# Swapping side chains on a minibinder for a bacterial methyltransferase

The target was a bacterial methylated-DNA--protein-cysteine methyltransferase.

Target sequence: MKNIFFYQTDLGEIGIAANGNAVTNLYLKKENIPRDTVVQETELIKEAARQLQDYLAGKLRDFNLPLAPAGTEFMRRVWESLRAIPYGQTRSYQEVAQSVGNKKASRAVGLANNRNPIPIFIPCHRVIGANGKLVGYGGGLEIKAYLLDLEKPS

Starting binder: QLKEIALKPYFFDIIDPKTGKEYKVEAILSYDFKKKELFLDIVDENKKELKKGLPVDPEKAKKLSESGDFNNPKPYLPSEEEVEKEVRKVLGVN

Predicted structure:
């Protein structure tokens, strides 16, 4: 059983979903939220929201939350590697592929990065093009730029 | 206001059949709003720029410009095969 609750943030309204043991999803858009999820603010969801708000306020750099993102074994390895990228740092797609032990997997890393079900808590925004540029379009690019700017030293 | 946006990375492992040398290359597709062009920046595995600002696919660049839909550019992105051809030219590999 998944629970979800909604919070107003500097990024707009955000949904946080969890099962009984771990955060499973962060929704940046209401239209992406499954209809079979029960609206209930559990203690885990409340704690995740508190850390998110502290992060957005510049008061927290490292999340301490149990995460259970659904995906293939390879995708889960990529997402775990992303969690190791320190606050304020970035990596190229090739550097992430190397860190998961497969230098030839840059394309698959890019796909896994785009399919990240728990953005921000899993910092897919810290992956950039090898030329140093932010890659993407639409609302996802704007959020990526916002988060990277937040993480820059003052 | 925006000068350009980076739309998509492409990744290639290319082996030169004459030397056996392997090239691991990232090609980043961008759109230049002033020139109304799609272009590639091509970078090797050591982040060395092999080529910067290489114009590609002027027909799709024209269609993207005419659509104005930069939130949904996917129909106007060059194919993997088309980008690989350009990368091979830059590397000097057949």
């Amino acid at each position: 059983m998944k629970n979800i609750f909604f919070y107003q943030t500097d990024l707009g309204e955000i949904g946080i979903a969890a099962n009984g043991n771990a955060v499973t999803n962060l929704y940046l858009k209401k239209e992406n939220i499954p209809r079979d999820t029960v609206v209930q603010e559990t203690e885990l969801i409340k704690e995740a929201a508190r850390q998110l708000q502290d992060y957005l306020a510049g008061k927290l750099r490292d999340f301490n939350l149990p995460l259970a993102p659904a995906g293939t074994e390879f995708m889960r390895r990529v997402w775990e590697s992303l969690r190791a990228i320190p606050y304020g740092q970035t990596r190229s797609y090739q550097e992430v592929a190397q860190s998961v032990g497969n230098k030839k997997a840059s394309r698959a890393v890019g796909l896994a990065n785009n399919r990240n079900p728990i953005p921000i808590f899993i910092p897919c925004h810290r992956v950039i093009g090898a030329n140093g540029k932010l890659v993407g379009y639409g609302g996802g690019l704007e959020i990526k730029a916002y988060l990277l700017d937040l993480e820059k030293p003052s | 206001q925006l000068k350009e946006i980076a739309l998509k990375p492409y990744f290639f492992d290319i082996i030169d059949p004459k030397t056996g040398k392997e090239y691991k290359v990232e090609a980043i597709l961008s759109y230049d709003f002033k020139k109304k062009e799609l272009f590639l920046d091509i970078v090797d595995e050591n982040k060395k720029e092999l080529k910067k600002g290489l114009p590609v696919d002027p027909e799709k660049a024209k269609k993207l410009s005419e659509s104005g839909d930069f939130n949904n550019p996917k129909p106007y992105l060059p194919s993997e095969e088309e980008v690989e051809k350009e990368v091979r030219k830059v590397l000097g590999v057949n």

All structures and binding effects described here were computed, and none were measured.

## Round 1: F to Y at position 11, I to T at position 28

The predicted verdict on the Y11/T28 variant was a badly impaired binder. In the starting design, F11 on the binder's first strand lay against target Y93, S106 and R107, while I28 on the second touched target N131. Both swaps added hydroxyls, which can be costly to bury, but the variant had no reliable pose to test that idea.

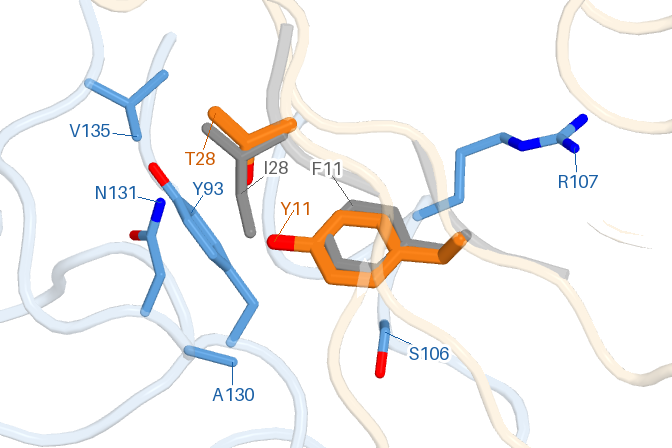
Y11 and T28 (orange) overlay the old side chains (gray) in the earlier pose, near target Y93, S106, R107 and N131 (blue). Throughout, dashed lines are the polar contacts of just the one model drawn; a bond that most other predictions lack is treated as absent in the text.

## Round 2: K to E at position 74, E to W at position 80

After these swaps, the binder was predicted to bind more tightly. Its loop residue K74 had lacked a steady partner, whereas E74 packed against target Y137 and hydrogen-bonded to it. On the second helix, W80 traded a salt bridge with target R107 for packing, as aromatic rings often do with arginine. Binder I28 also reached target G129. Either swap could have supplied the gain, and both entered the baseline.

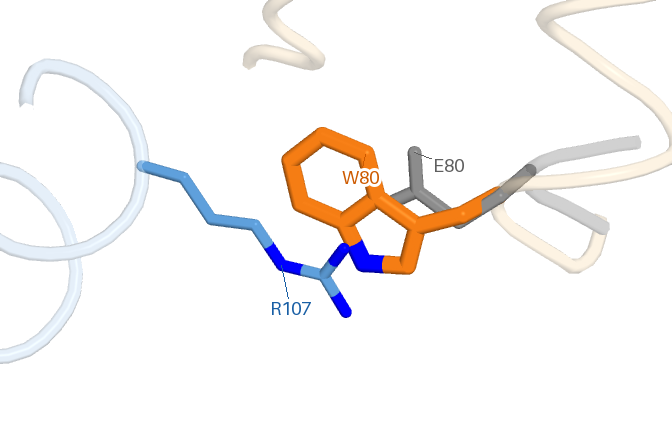
The E to W swap at position 80 is shown beside target R107.

## Round 3: L to F at position 7, F to M at position 11, E to Y at position 26

This trio was expected to lower affinity sharply, and no dependable complex emerged. Binder L7 had rested on target Y137, and E26 had hydrogen-bonded to the backbone of target A130. Larger rings at those positions, or losing the ring at 11, could each have spoiled the fit.

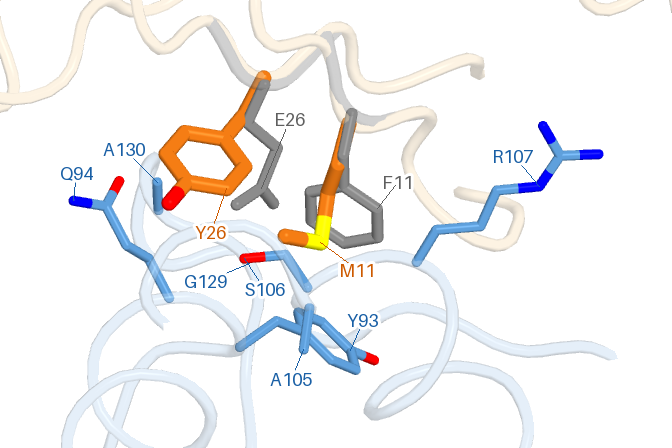
M11 and Y26 are laid onto the earlier pose near target Y93, S106, R107 and A130.

## Round 4: F to Q at position 11, F to Q at position 39, V to F at position 43

The prediction here was a severely weakened binder, with no trustworthy pose. Glutamine replaced both the interface ring at 11 and a third-strand ring with no steady target contact. F43 added bulk where valine had met target A130 and N131. Binder F11 again looked important, though it never changed alone.

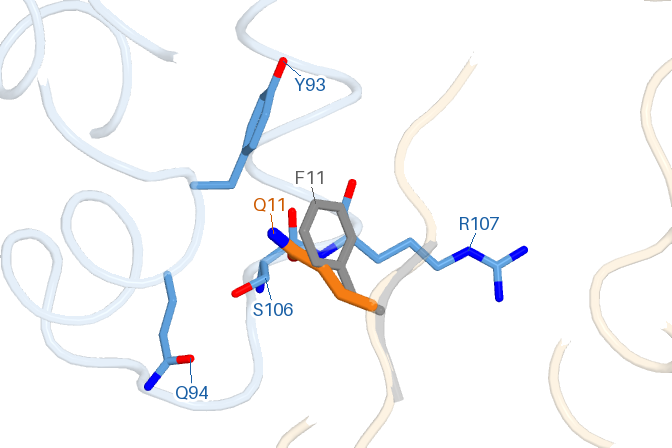
Q11 is laid onto the earlier pose near target Y93, Q94, S106 and R107.

## Round 5: K to M at position 8, L to V at position 29

With M8 and V29, the binder was predicted to bind far more loosely. Binder K8 had only grazed target V135, and L29 had no steady partner on the target, so the old contacts did not explain why the pose became uncertain. Shortening L29 might have disturbed the binder's own packing.

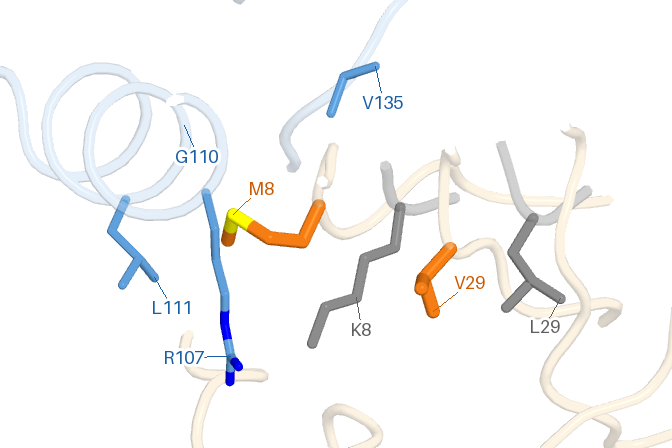
M8 and V29 are shown with target R107, G110, L111 and V135.

## Round 6: A to Y at position 6, V to L at position 43, E to Q at position 45

These swaps were expected to cut affinity heavily, and the variant could not be placed reliably. Binder A6 had sat against target V135, bonded backbone to backbone with G136, an approach that probably left little room for tyrosine. L43 also enlarged a contact residue, while loop residue E45 had merely brushed target Q94.

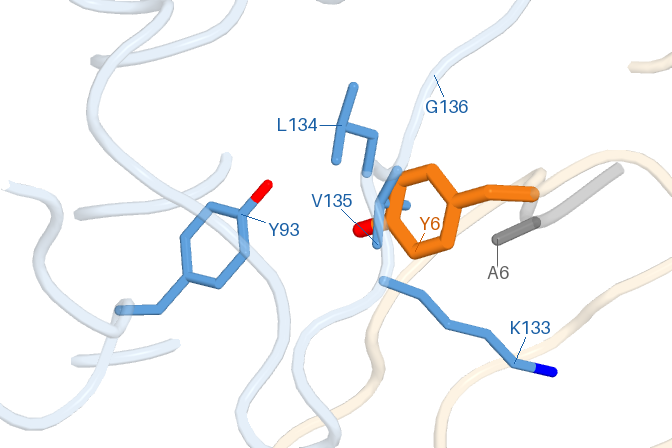
Y6 is laid onto the earlier pose near target K133, V135 and G136.

## Round 7: E to R at position 26, E to Q at position 74

The R26/Q74 variant was predicted to be a much poorer binder, without a credible pose. The binder's glutamates had hydrogen-bonded to target A130 and Y137. Arginine cannot accept hydrogen bonds as a carboxylate does, and both swaps made the binder more positive, plausibly a liability against this lysine- and arginine-rich surface.

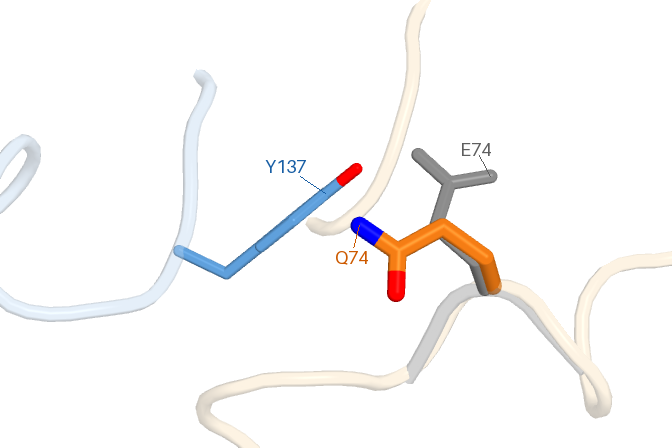
Q74 is laid onto the earlier pose beside target Y137.

## Round 8: P to H at position 73, W to T at position 80

After this pair, the modelled binding was much looser. Binder H73 still met target Y137, as proline had, but L7 and E74 stopped packing there, and T80 lost steady contact with target R107. Removing proline may have relaxed the loop, and threonine offered arginine neither a ring nor a charge.

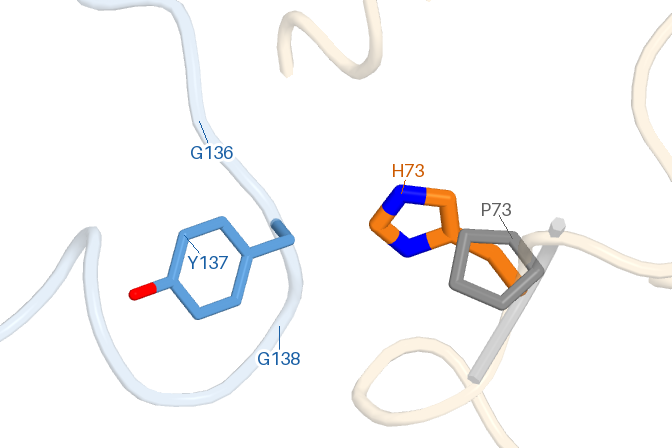
The P to H swap at position 73 is shown with target G136, Y137 and G138.

## Round 9: E to T at position 45, E to Y at position 74

Installing T45 and Y74 was expected to reduce affinity greatly. Binder T45 gained packing on target Q94. Y74 still lay against target Y137, but the hydrogen bond vanished, as did binder L7's contact with that ring. Packing apparently could not make up for the missing carboxylates.

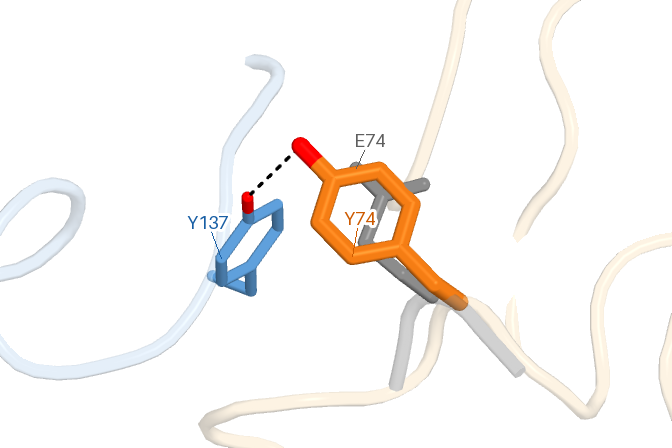
The E to Y swap at position 74 is shown beside target Y137.

## Round 10: P to L at position 9, E to L at position 74

The modelled result was a heavily impaired binder. L9 kept proline's contacts with target Y93 and V135, but L74 could not hydrogen-bond and scarcely reached target Y137. Binder K24 picked up target K103, while I28 lost target G129. Losing E74 was the likelier culprit, though leucine's bulk at 9 could have contributed.

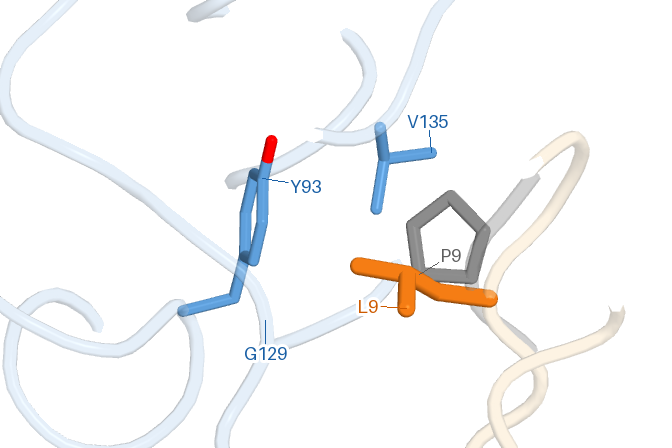
The P to L swap at position 9 is shown with target Y93, G129 and V135.

## Round 11: E to Q at position 26, D to N at position 41

With both acids turned into amides, the binder was computed to bind far more weakly, and its placement was unresolved. On the third strand, D41 had hydrogen-bonded to target N131 and formed a salt bridge with K133, while E26 had held target A130. Since shape hardly changed, charge probably mattered at one or both positions.

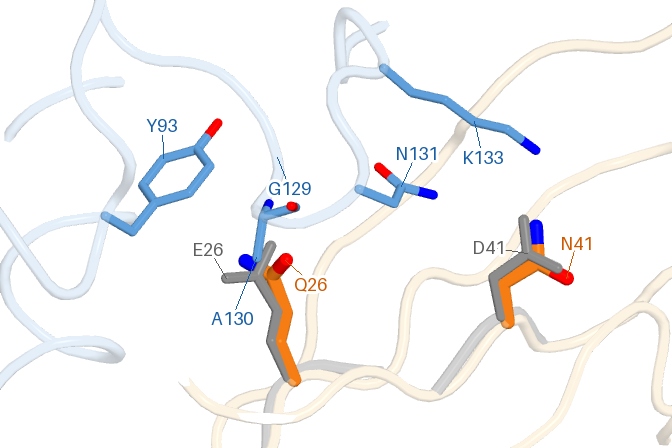
Q26 and N41 are laid onto the earlier pose near target A130, N131 and K133.

## Round 12: D to Q at position 13, K to N at position 24

These swaps were expected to raise affinity. Binder D13 had barely reached target K104, whereas the longer Q13 packed against it and hydrogen-bonded to its backbone. N24 stayed peripheral but removed a positive charge near target K103 and K104, perhaps helping binder E22 form its new salt bridge with K104. Both were carried forward.

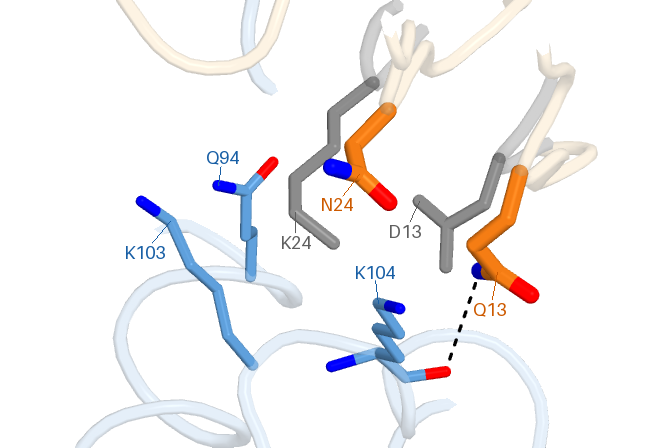
Q13 and N24 are shown with target Q94, K103 and K104.

## Round 13: K to M at position 8, P to A at position 9, W to D at position 80

The predicted verdict was an improved binder, and all three swaps joined the baseline. Where lysine had skimmed target V135, M8 packed against target R107, G110, L111 and Y137. A9 kept target Y93 but released V135. D80 restored a salt bridge to target R107 and also touched S106.

The first strand seemed to resettle: binder Y10 gained target R107, F11 moved from target Y93 and S106 to Q94 and A97, and L7 left target Y137. M8 had also appeared in the poorly predicted round 5 variant, so its value probably depended on the accompanying swaps.

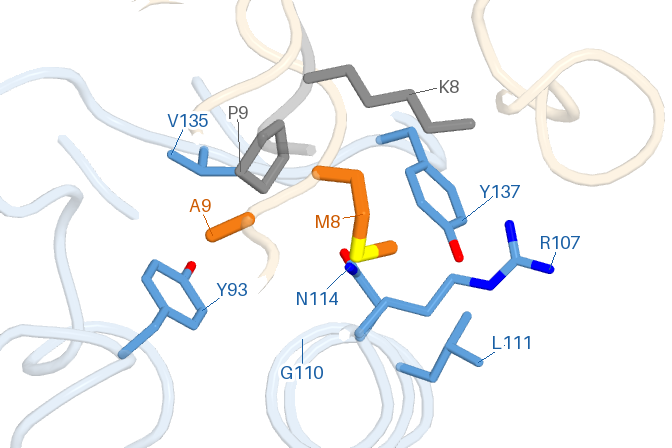
M8 and A9 are shown with target Y93, R107, G110, L111, V135 and Y137.

## Round 14: E to D at position 4, L to F at position 77

After these swaps, the binder was predicted to bind about as before. Its D4 preserved the salt bridge to target K133, and F77 packed on target Y137, where leucine had only brushed R107. Binder V43 gained target N131, but I5 lost target L141 and P78 lost a backbone hydrogen bond to target R107. The changes seemed to cancel, and the baseline stood.

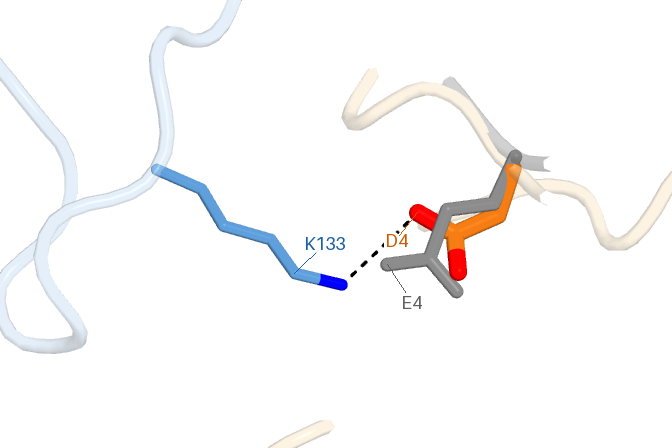
The E to D swap at position 4 is shown beside target K133.

## Round 15: F to Y at position 39, E to A at position 49, D to A at position 80

This set was expected to lower affinity. Binder Y39 gained a hydrogen bond to target K133, A49 gave up a marginal contact with target N131, and A80 lost the salt bridge and most packing at target S106 and R107. That last loss plausibly outweighed the new bond.

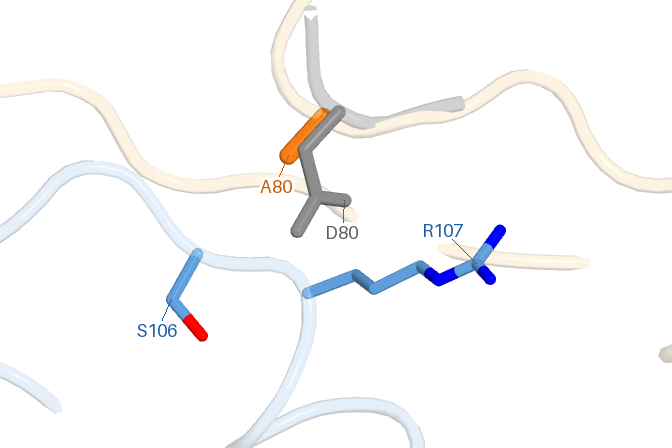
The D to A swap at position 80 is shown with target S106 and R107.

## Round 16: A to V at position 6, M to L at position 8, N to D at position 24

The prediction was a far weaker binder. V6 retained alanine's contacts and D24 gained a hydrogen bond to target Q98, but L8 no longer reached target Y137. Among other shifts, binder I5 left target L141, and D41 and N71 lost hydrogen bonds to target N131 and G138. Branched side chains at 6 and 8 may have pushed neighbouring contacts apart.

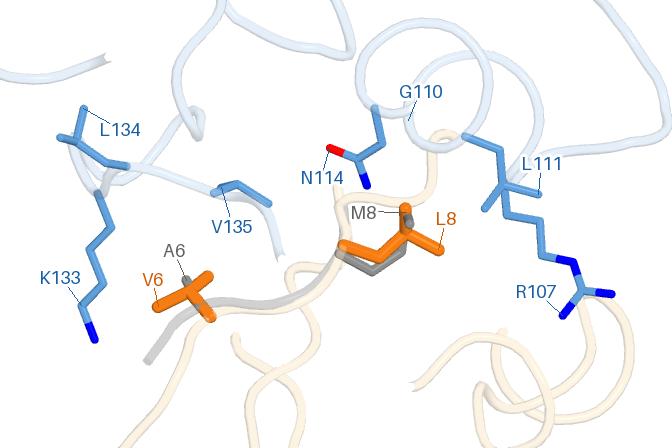
V6 and L8 are shown with target R107, G110, L111, K133 and V135.

## What the predictions favor

The best design came from round 13, with a confidently modelled interface and predicted binding far better than the start. It carried M8, A9, Q13, N24, E74 and D80.

Final binder: QLKEIALMAYFFQIIDPKTGKEYNVEAILSYDFKKKELFLDIVDENKKELKKGLPVDPEKAKKLSESGDFNNPEPYLPSDEEVEKEVRKVLGVN

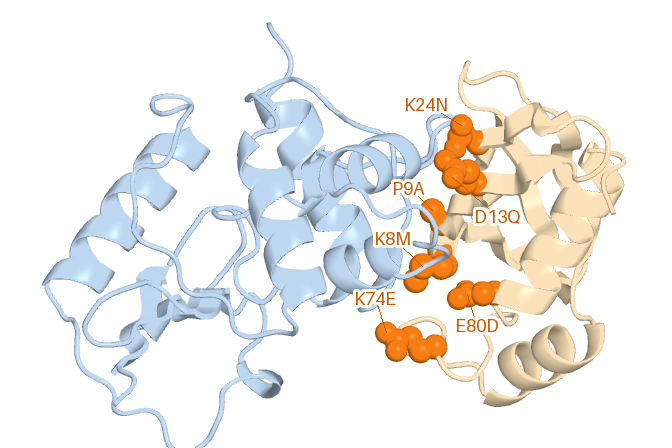
The final complex shows the target in pale blue, the binder in pale orange and the changed side chains as orange spheres.

Most swaps came in groups, so individual preferences remained inferences. On the binder's first strand, the predictions favored a small A6 beside target V135 and G136, a flexible hydrophobic M8 reaching target L111 and Y137, and A9 against target Y93. F11 packed on target Q94 and A97 and bonded to the S106 backbone, while Q13 ended up against target K103.

Around that strand, the models favored acids on the binder: E26 at the target's Y93, Q94 and A130 backbone, D41 at N131 and K133, and E74 at Y137 and R115. Position 4 took either acid for target K133. Position 80 suited aspartate or tryptophan against target R107, and the binder's P73 rested on target Y137.

The predictions argued against neutralizing E26, D41 or E74, replacing F11, enlarging positions 6 or 43, and leaving a small neutral residue at 80. A new contact rarely seemed to pay when established ones were lost with it.